Substitutions in a helical minibinder against DsrE

The target was DsrE, a bacterial protein associated with sulfur metabolism. Its binding site was a surface of helices and loops that combined acidic side chains, exposed backbone groups and a few hydrophobic residues.

Target sequence: MQSVKVVFHIDEVDKWPLLLANVRNLVKAVDLASSHIMVLTNAKAVLAFDGNALLNHIDGIEALAGKKVVFAVCQNSLNGSGMAVDSLPEYVKVVPVGVLTLIEKQADGFAYIKP

The binder was a 94-residue protein with three helices.

Starting sequence: HNIERGRRIYRTIRRALRRALYALRRALRRLRNRGQLGPTFNFLQALYQALLAIRRRFHNRYAEIYYTEEDAEEDAANAEAAEAEAEAERRRAQ

Predicted complex (target, then binder):
Amino acid sequence: MQSVKVVFHIDEVDKWPLLLANVRNLVKAVDLASSHIMVLTNAKAVLAFDGNALLNHIDGIEALAGKKVVFAVCQNSLNGSGMAVDSLPEYVKVVPVGVLTLIEKQADGFAYIKP
Amino acid sequence: HNIERGRRIYRTIRRALRRALYALRRALRRLRNRGQLGPTFNFLQALYQALLAIRRRFHNRYAEIYYTEEDAEEDAANAEAAEAEAEAERRRAQ
């Protein structure tokens, strides 16, 4: 199996089903031990981690986090949605500037995918 | 000796929190799927968010000392089982 470096970008709540399906398929097809898979969450897509608005997705998100998928949220997006860092699941990383993280990952050889 | 006892207590509490959170998540999902978003939903939603905050504080305080790779594997297995249950419910609702 091949290894990959990829950052998925999601900024719309309605895109979670498609994104999660894509990530699930990817984790089945790659060598997870040598791969780096990140999901960077912007704007209202951060509401998936609020514990009420996207309960249908949280089980899928948590399952993928257990398979080395890194879920990250932008601090500015949390502020814009009124979400506290302390209310996030423990596996979620907070980055100060989401677009800067996307730039840095692509400079580091990560493929960029926005479903 | 004391580390092993602390670790057993840590795992017991951690597993109890996970079971409570998964039960609440399941109940909330079912109420939402039935369109029952009244006072019961609001109460369970508030309780769920409070327990998430408690689990995060518990993790932040004790995980560096007690959390192991075995715990991470257990978490992944339970999360996968929970997603399989949620998917089965979605298919029955279609």

All structures and binding outcomes described here were predicted by computer, and none was measured.

In the starting complex, Arg25 and Arg29 of binder helix 1 formed salt bridges with target Asp59, while binder Arg32 hydrogen-bonded to target Asn56. Helix 2 ran from target Gly51 to Glu90, and helix 3 lay along the target stretch from Asp59 to Lys67. Each mutant was made from, and compared with, the best design so far, called the baseline.

1. T12I/T40I gave what was likely a better binder than the starting design. Neither position 12 in helix 1 nor position 40 in helix 2 kept a steady contact with the target, before or after. Elsewhere, binder Ala53, Arg55 and Arg56 gained packing against target Asp86, Glu90 and Val85, respectively, while binder Gln45 lost a hydrogen bond to the backbone of target Gly51. Isoleucine is more hydrophobic than threonine and suits a helix better, so the substitutions may have acted through the binder's own fold. This mutant became the baseline.

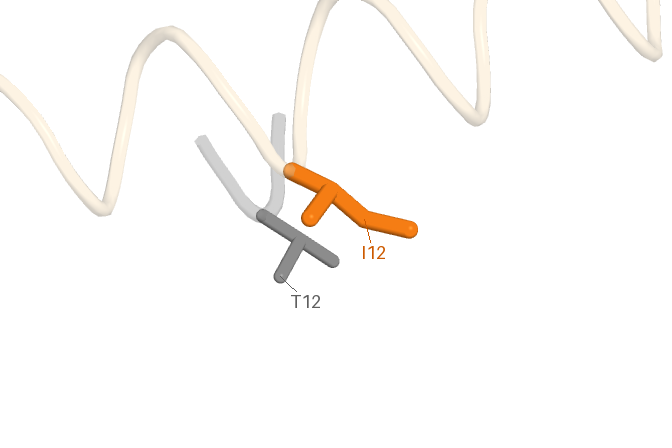
The T12I site, with no target residue near enough to draw; close-ups show the old side chain in gray, the new one in orange and any target residues in blue. Here and below, any dashes link polar atoms that lie close in one sampled model; the discussion ignores those that don't recur across predictions.

2. According to the model, A53D/R56M probably impaired recognition of the target severely. In helix 2, Ala53 had rested against target Asp86. Binder Arg56 had packed against target Val85, Asp86 and Glu90 and hydrogen-bonded to the backbone of Leu88 and Pro89. The mutant could not be placed reliably on the target. Methionine cannot donate arginine's hydrogen bonds, and an aspartate beside Asp86 would bring like charges together, so either substitution could have been responsible. Neither was kept.

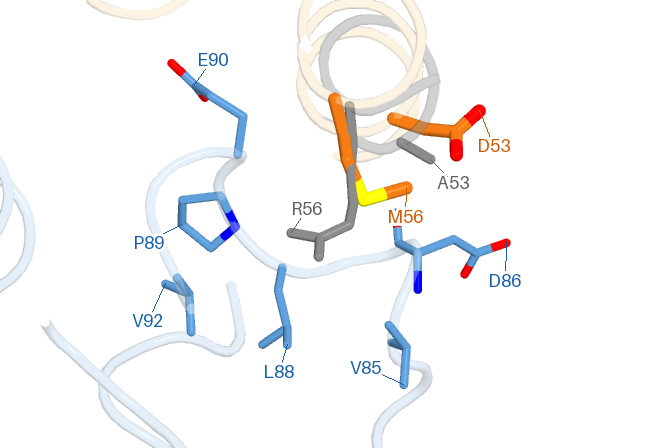
R56M and A53D, with target Val85, Asp86, Leu88, Pro89, Glu90 and Val92.

3. With L28F/Q45S engineered into it, the binder was predicted to be a much looser partner. Binder Leu28, in helix 1, had lain against target Leu55, while Gln45, in helix 2, had touched target Gly51 and hydrogen-bonded to the backbone of Asn52. No dependable arrangement of the new complex emerged. Phenylalanine may have been too bulky for its space, or serine too short to reach the target. The baseline stood.

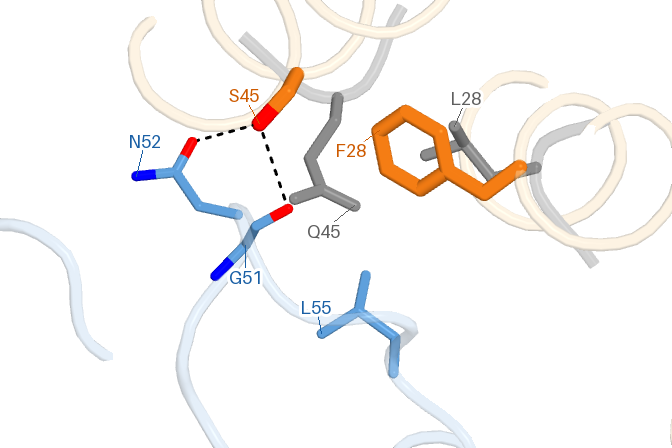
Q45S and L28F, with target Gly51, Asn52 and Leu55.

4. The L28V/Q49T mutant was computed to bind far less tightly than the baseline. Binder Val28 still met target Leu55. In helix 2, however, the hydrogen bond from Gln49 to target Asp50 disappeared, and Thr49 only grazed target Gly51, Asn52 and Ser87. Binder Ala53 also left target Asp86. New contacts, including a salt bridge from binder Arg55 to target Glu62, evidently did not compensate. Both new side chains were shorter and branched at the beta carbon, which may have cost reach and helix stability. The pair was discarded.

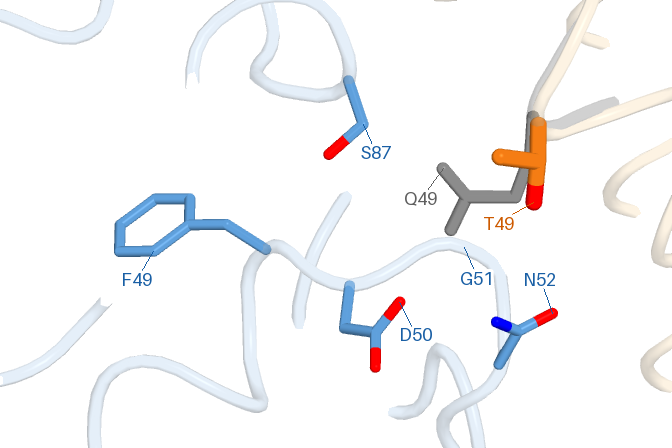
Q49T, with target Phe49, Asp50, Gly51, Asn52 and Ser87.

5. In predicted binding, Q49L/A82H made the binder inferior to the baseline. Binder position 49 exchanged its hydrogen bond to target Asp50 for packing against Gly51. In helix 3, Ala82 had scarcely reached target Asp59, whereas His82 lay against it and formed a hydrogen bond. Binder Gln45 also regained its bond to the Gly51 backbone. As in mutant 4, losing the Asp50 bond may have outweighed the gains, although position 49 was never changed alone. The baseline was retained.

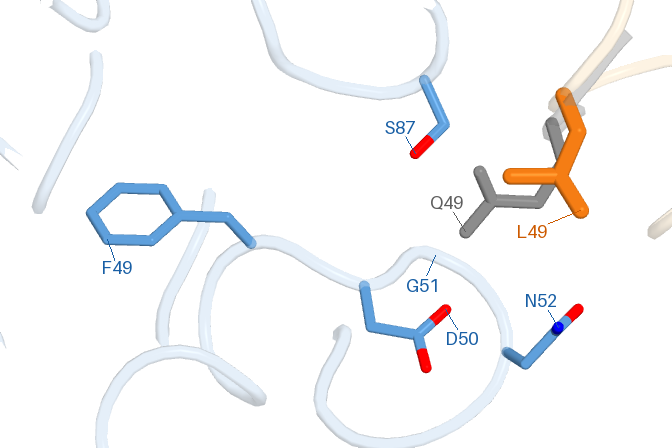
Q49L, with target Phe49, Asp50, Gly51, Asn52 and Ser87.

6. Q45L/H59K produced a far better binder in the prediction. Both positions lay in helix 2. Leu45 kept the packing against target Gly51 but gave up glutamine's hydrogen bond to the Asn52 backbone. Lys59 lay against target Glu90, as histidine had, and added a hydrogen bond to its backbone. Binder Glu83 meanwhile lost a bond to the backbone of target Gly60. Leucine may have suited the surface left open by glycine, and a flexible, positive lysine may have suited the acidic loop, but their contributions could not be separated. Both entered the baseline.

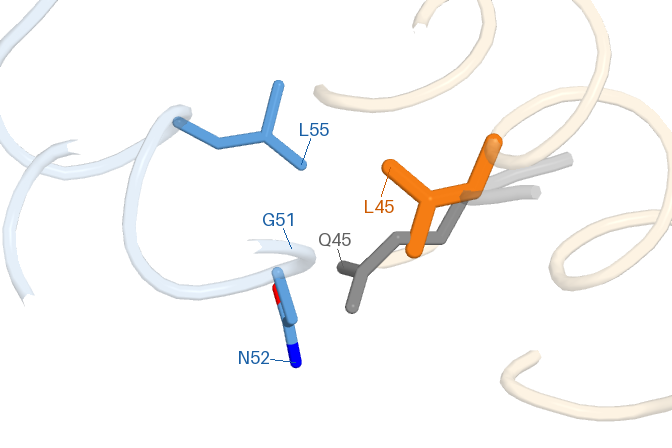
Q45L, with target Gly51, Asn52 and Leu55.

7. The model indicated that R57K/E83S probably weakened recognition greatly. Position 57 in helix 2 only brushed target Asp86, whether as arginine or lysine. In helix 3, Glu83 had spanned target Asp59, Gly60 and Ala63, whereas Ser83 reached only Asp59. The lost packing, perhaps together with serine's weaker preference for helices, made E83S the likelier cause. Neither substitution was carried forward.

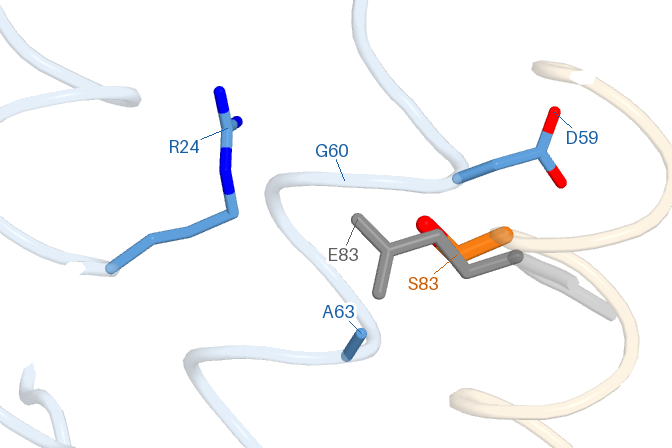
E83S, with target Arg24, Asp59, Gly60 and Ala63.

8. Once Y66F/N78E was introduced, the target was expected to find the binder a much looser partner. Position 66 in helix 2 and position 78 in helix 3 had no lasting contact with the target in either form, so the contacts did not explain the result. The baseline was unchanged.

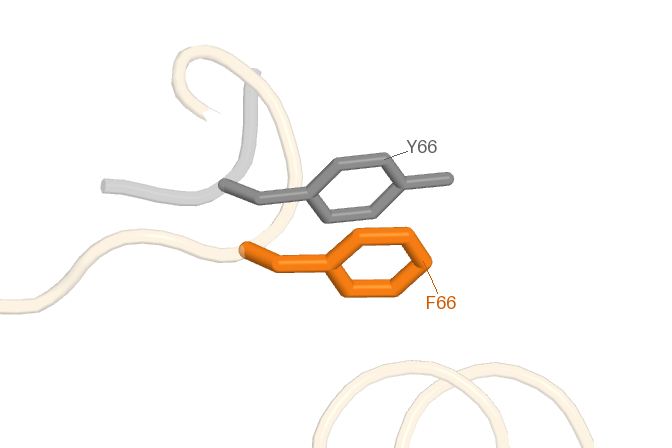
The Y66F site, with no target residue close enough to show.

9. The modelled complex with L37Q/L47I was less tight than that of the baseline. In a binder loop, Gln37 made a glancing contact with target Asn52 that leucine had not made. Position 47 in helix 2 stayed out of the interface. These small differences offered no clear reason for the decline, and the mutant was set aside.

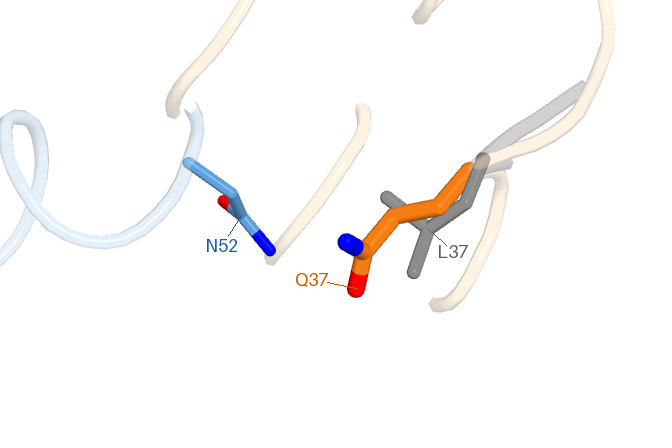
L37Q, with target Asn52.

10. For binding the target, A46R/N78E was predicted to make the binder superior to the baseline. Neither position 46 in helix 2 nor position 78 in helix 3 steadily touched the target, before or after. Arg46 might have offered long-range attraction to the acidic site, but no contact accounted for the gain. Because N78E had also been present in mutant 8, suspicion for that earlier loss fell on Y66F and its missing hydroxyl group. A46R/N78E joined the baseline.

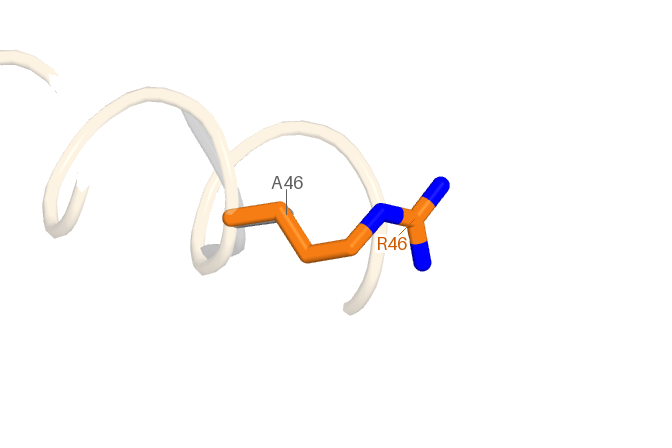
The A46R site, with no target residue within drawing range.

11. N2I/A27G left the binder likely on par with the baseline. Both helix 1 positions lacked persistent target contacts in the old and new forms. Glycine often destabilizes a helix, but no net penalty appeared in this pairing. The substitutions were not adopted.

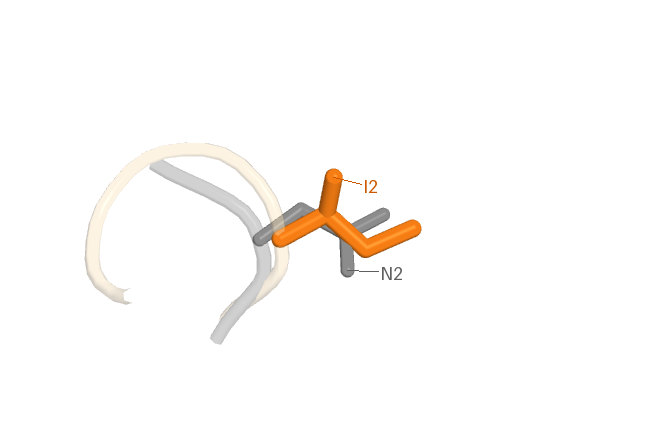
The N2I site, with no target residue near enough to appear.

12. By the model's account, Y22L/L45Q probably did great harm to recognition. Tyr22 in helix 1 had lain against target Glu62 and hydrogen-bonded to it, while binder Leu45 had covered target Gly51 and Asn52. The mutant's position on the target was uncertain. Leucine could not replace the tyrosine's hydrogen bond, and L45Q reversed one substitution of mutant 6. Earlier baselines had formed a defined interface with Gln45, which suggested that losing Tyr22 contributed. The baseline was kept.

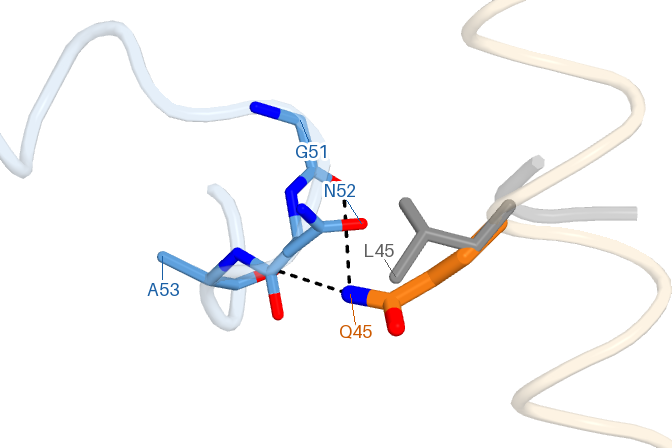
L45Q, with target Gly51, Asn52 and Ala53.

13. Carrying Q36L/F58L, the binder was expected to be an essentially unchanged partner. Neither loop position 36 nor helix 2 position 58 engaged the target steadily, before or after. A salt bridge appeared between binder Arg14 and target Glu90 but brought no evident net benefit, and the baseline remained as it was.

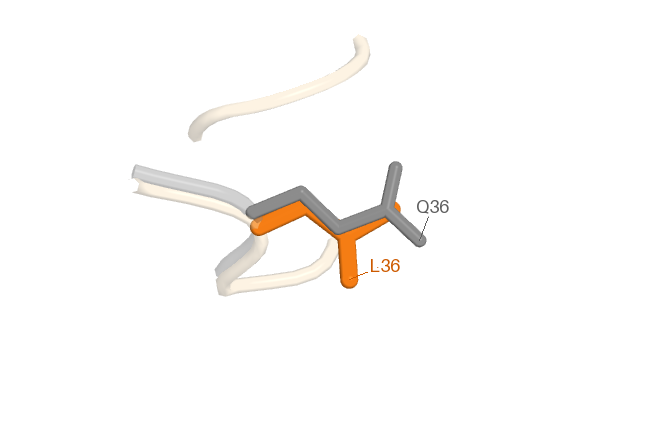
The Q36L site, with no target residue close enough to draw.

14. The R32Q/A50R mutant was predicted to bind much less tightly than the baseline. Binder Arg32 had hydrogen-bonded to target Asn56 and to both the side chain and backbone of Asn52, while lying against Leu55. Ala50 in helix 2 had made no stable target contact. The model found no convincing placement for the mutant. Glutamine, being shorter and having fewer hydrogen bond donors, probably could not sustain that network, although the bulk of Arg50 might also have interfered. The pair was dropped.

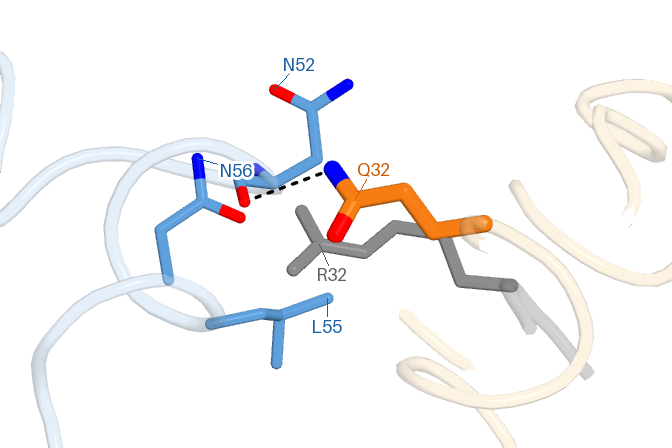
R32Q, with target Asn52, Leu55 and Asn56.

15. In computed binding, A27G/L37Q left the binder about level with the baseline. Binder position 27 remained clear of the target, and Gln37 again gained only a light touch on target Asn52. This tolerance of L37Q hinted that L47I had caused the decline in mutant 9, although the baseline had changed in between. Neither substitution was retained.

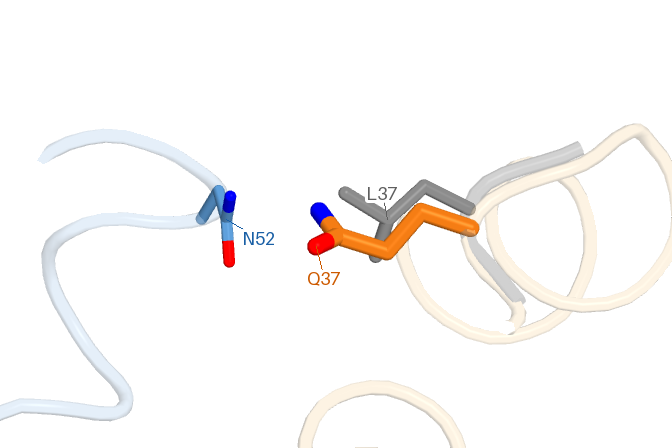
L37Q beside target Asn52.

16. R32T/R55K yielded a far worse predicted binder. Binder Arg32 had engaged target Asn52, Leu55 and Asn56, and Arg55 in helix 2 had rested against target Glu90. The new complex was too uncertain for its contacts to be read. Threonine was presumably too short to take over from Arg32, in keeping with mutant 14, but a cost from R55K could not be excluded. The baseline stood.

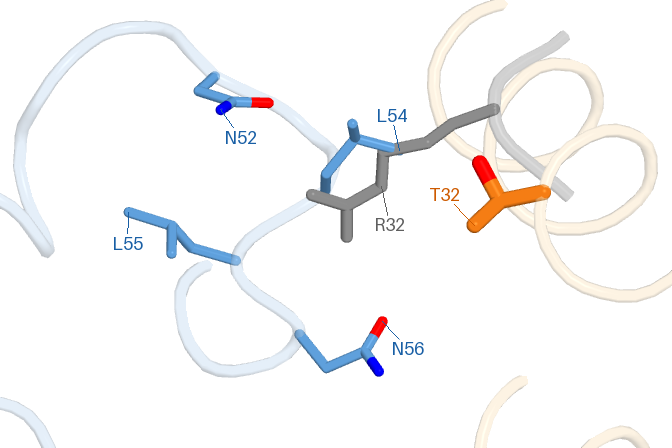
R32T, with target Asn52, Leu54, Leu55 and Asn56.

17. R32Q/F41L was likely a much poorer binder than the baseline in the model. Binder Gln32 still lay against target Leu55, but the hydrogen bonds to Asn52 and Asn56 were gone. In helix 2, Phe41 had covered target Asn52 and Leu55, whereas the smaller Leu41 only skimmed Asn52. Binder Tyr22 also lost its hydrogen bond to target Glu62. New links from binder Gln49 to target Asp50 and from binder Arg55 to target Glu62 did not make up the difference. Both substitutions thinned the contacts on the same patch, a plausible cause of the loss, and neither was kept.

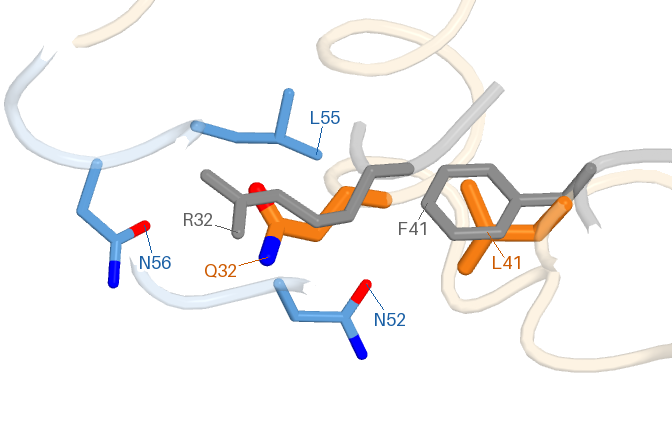
R32Q and F41L, with target Asn52, Leu55 and Asn56.

The best design overall was mutant 10, which carried T12I/T40I/Q45L/A46R/H59K/N78E. Its interface was modelled with confidence, and it was predicted to bind far better than the starting design.

Final sequence: HNIERGRRIYRIIRRALRRALYALRRALRRLRNRGQLGPIFNFLLRLYQALLAIRRRFKNRYAEIYYTEEDAEEDAAEAEAAEAEAEAERRRAQ

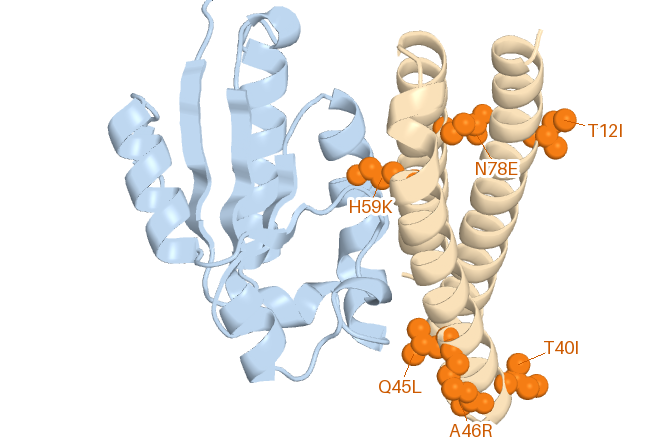
The whole final complex, with the target in pale blue, the binder in pale orange and the side chains that differ from the start as orange spheres.

The predictions favored a binder that met target Gly51, Asn52, Leu55 and Asn56 with a long hydrogen bond donor, Arg32, and the hydrophobic side chains Leu28, Phe41 and Leu45. At the target's Val85 to Val92 stretch, they favored long, positive side chains: binder Arg56 and Lys59 bonded to the backbone, and Arg55 lay against Glu90. A small, neutral Ala53 on the binder sat against target Asp86. The acidic pair of target Asp59 and Glu62 was met by binder Tyr22, Arg25 and Arg29, although these two arginines were never varied. Binder Glu83 packed along the same target helix and, in the final design, formed a salt bridge with target Arg24.

The predictions disfavored mutants that shortened binder Arg32, Phe41 or Glu83, removed the hydrogen-bonding groups of Tyr22, Gln49 or Arg56, resized Leu28, made position 45 polar, or placed an acid beside target Asp86. Outside the interface, they favored isoleucines at binder positions 12 and 40 and the pair of Arg46 and Glu78, and suggested leaving Leu47 and Tyr66 alone. Because every mutant carried two substitutions, each preference at a single position remained an inference, with the most repeated support for keeping Arg32.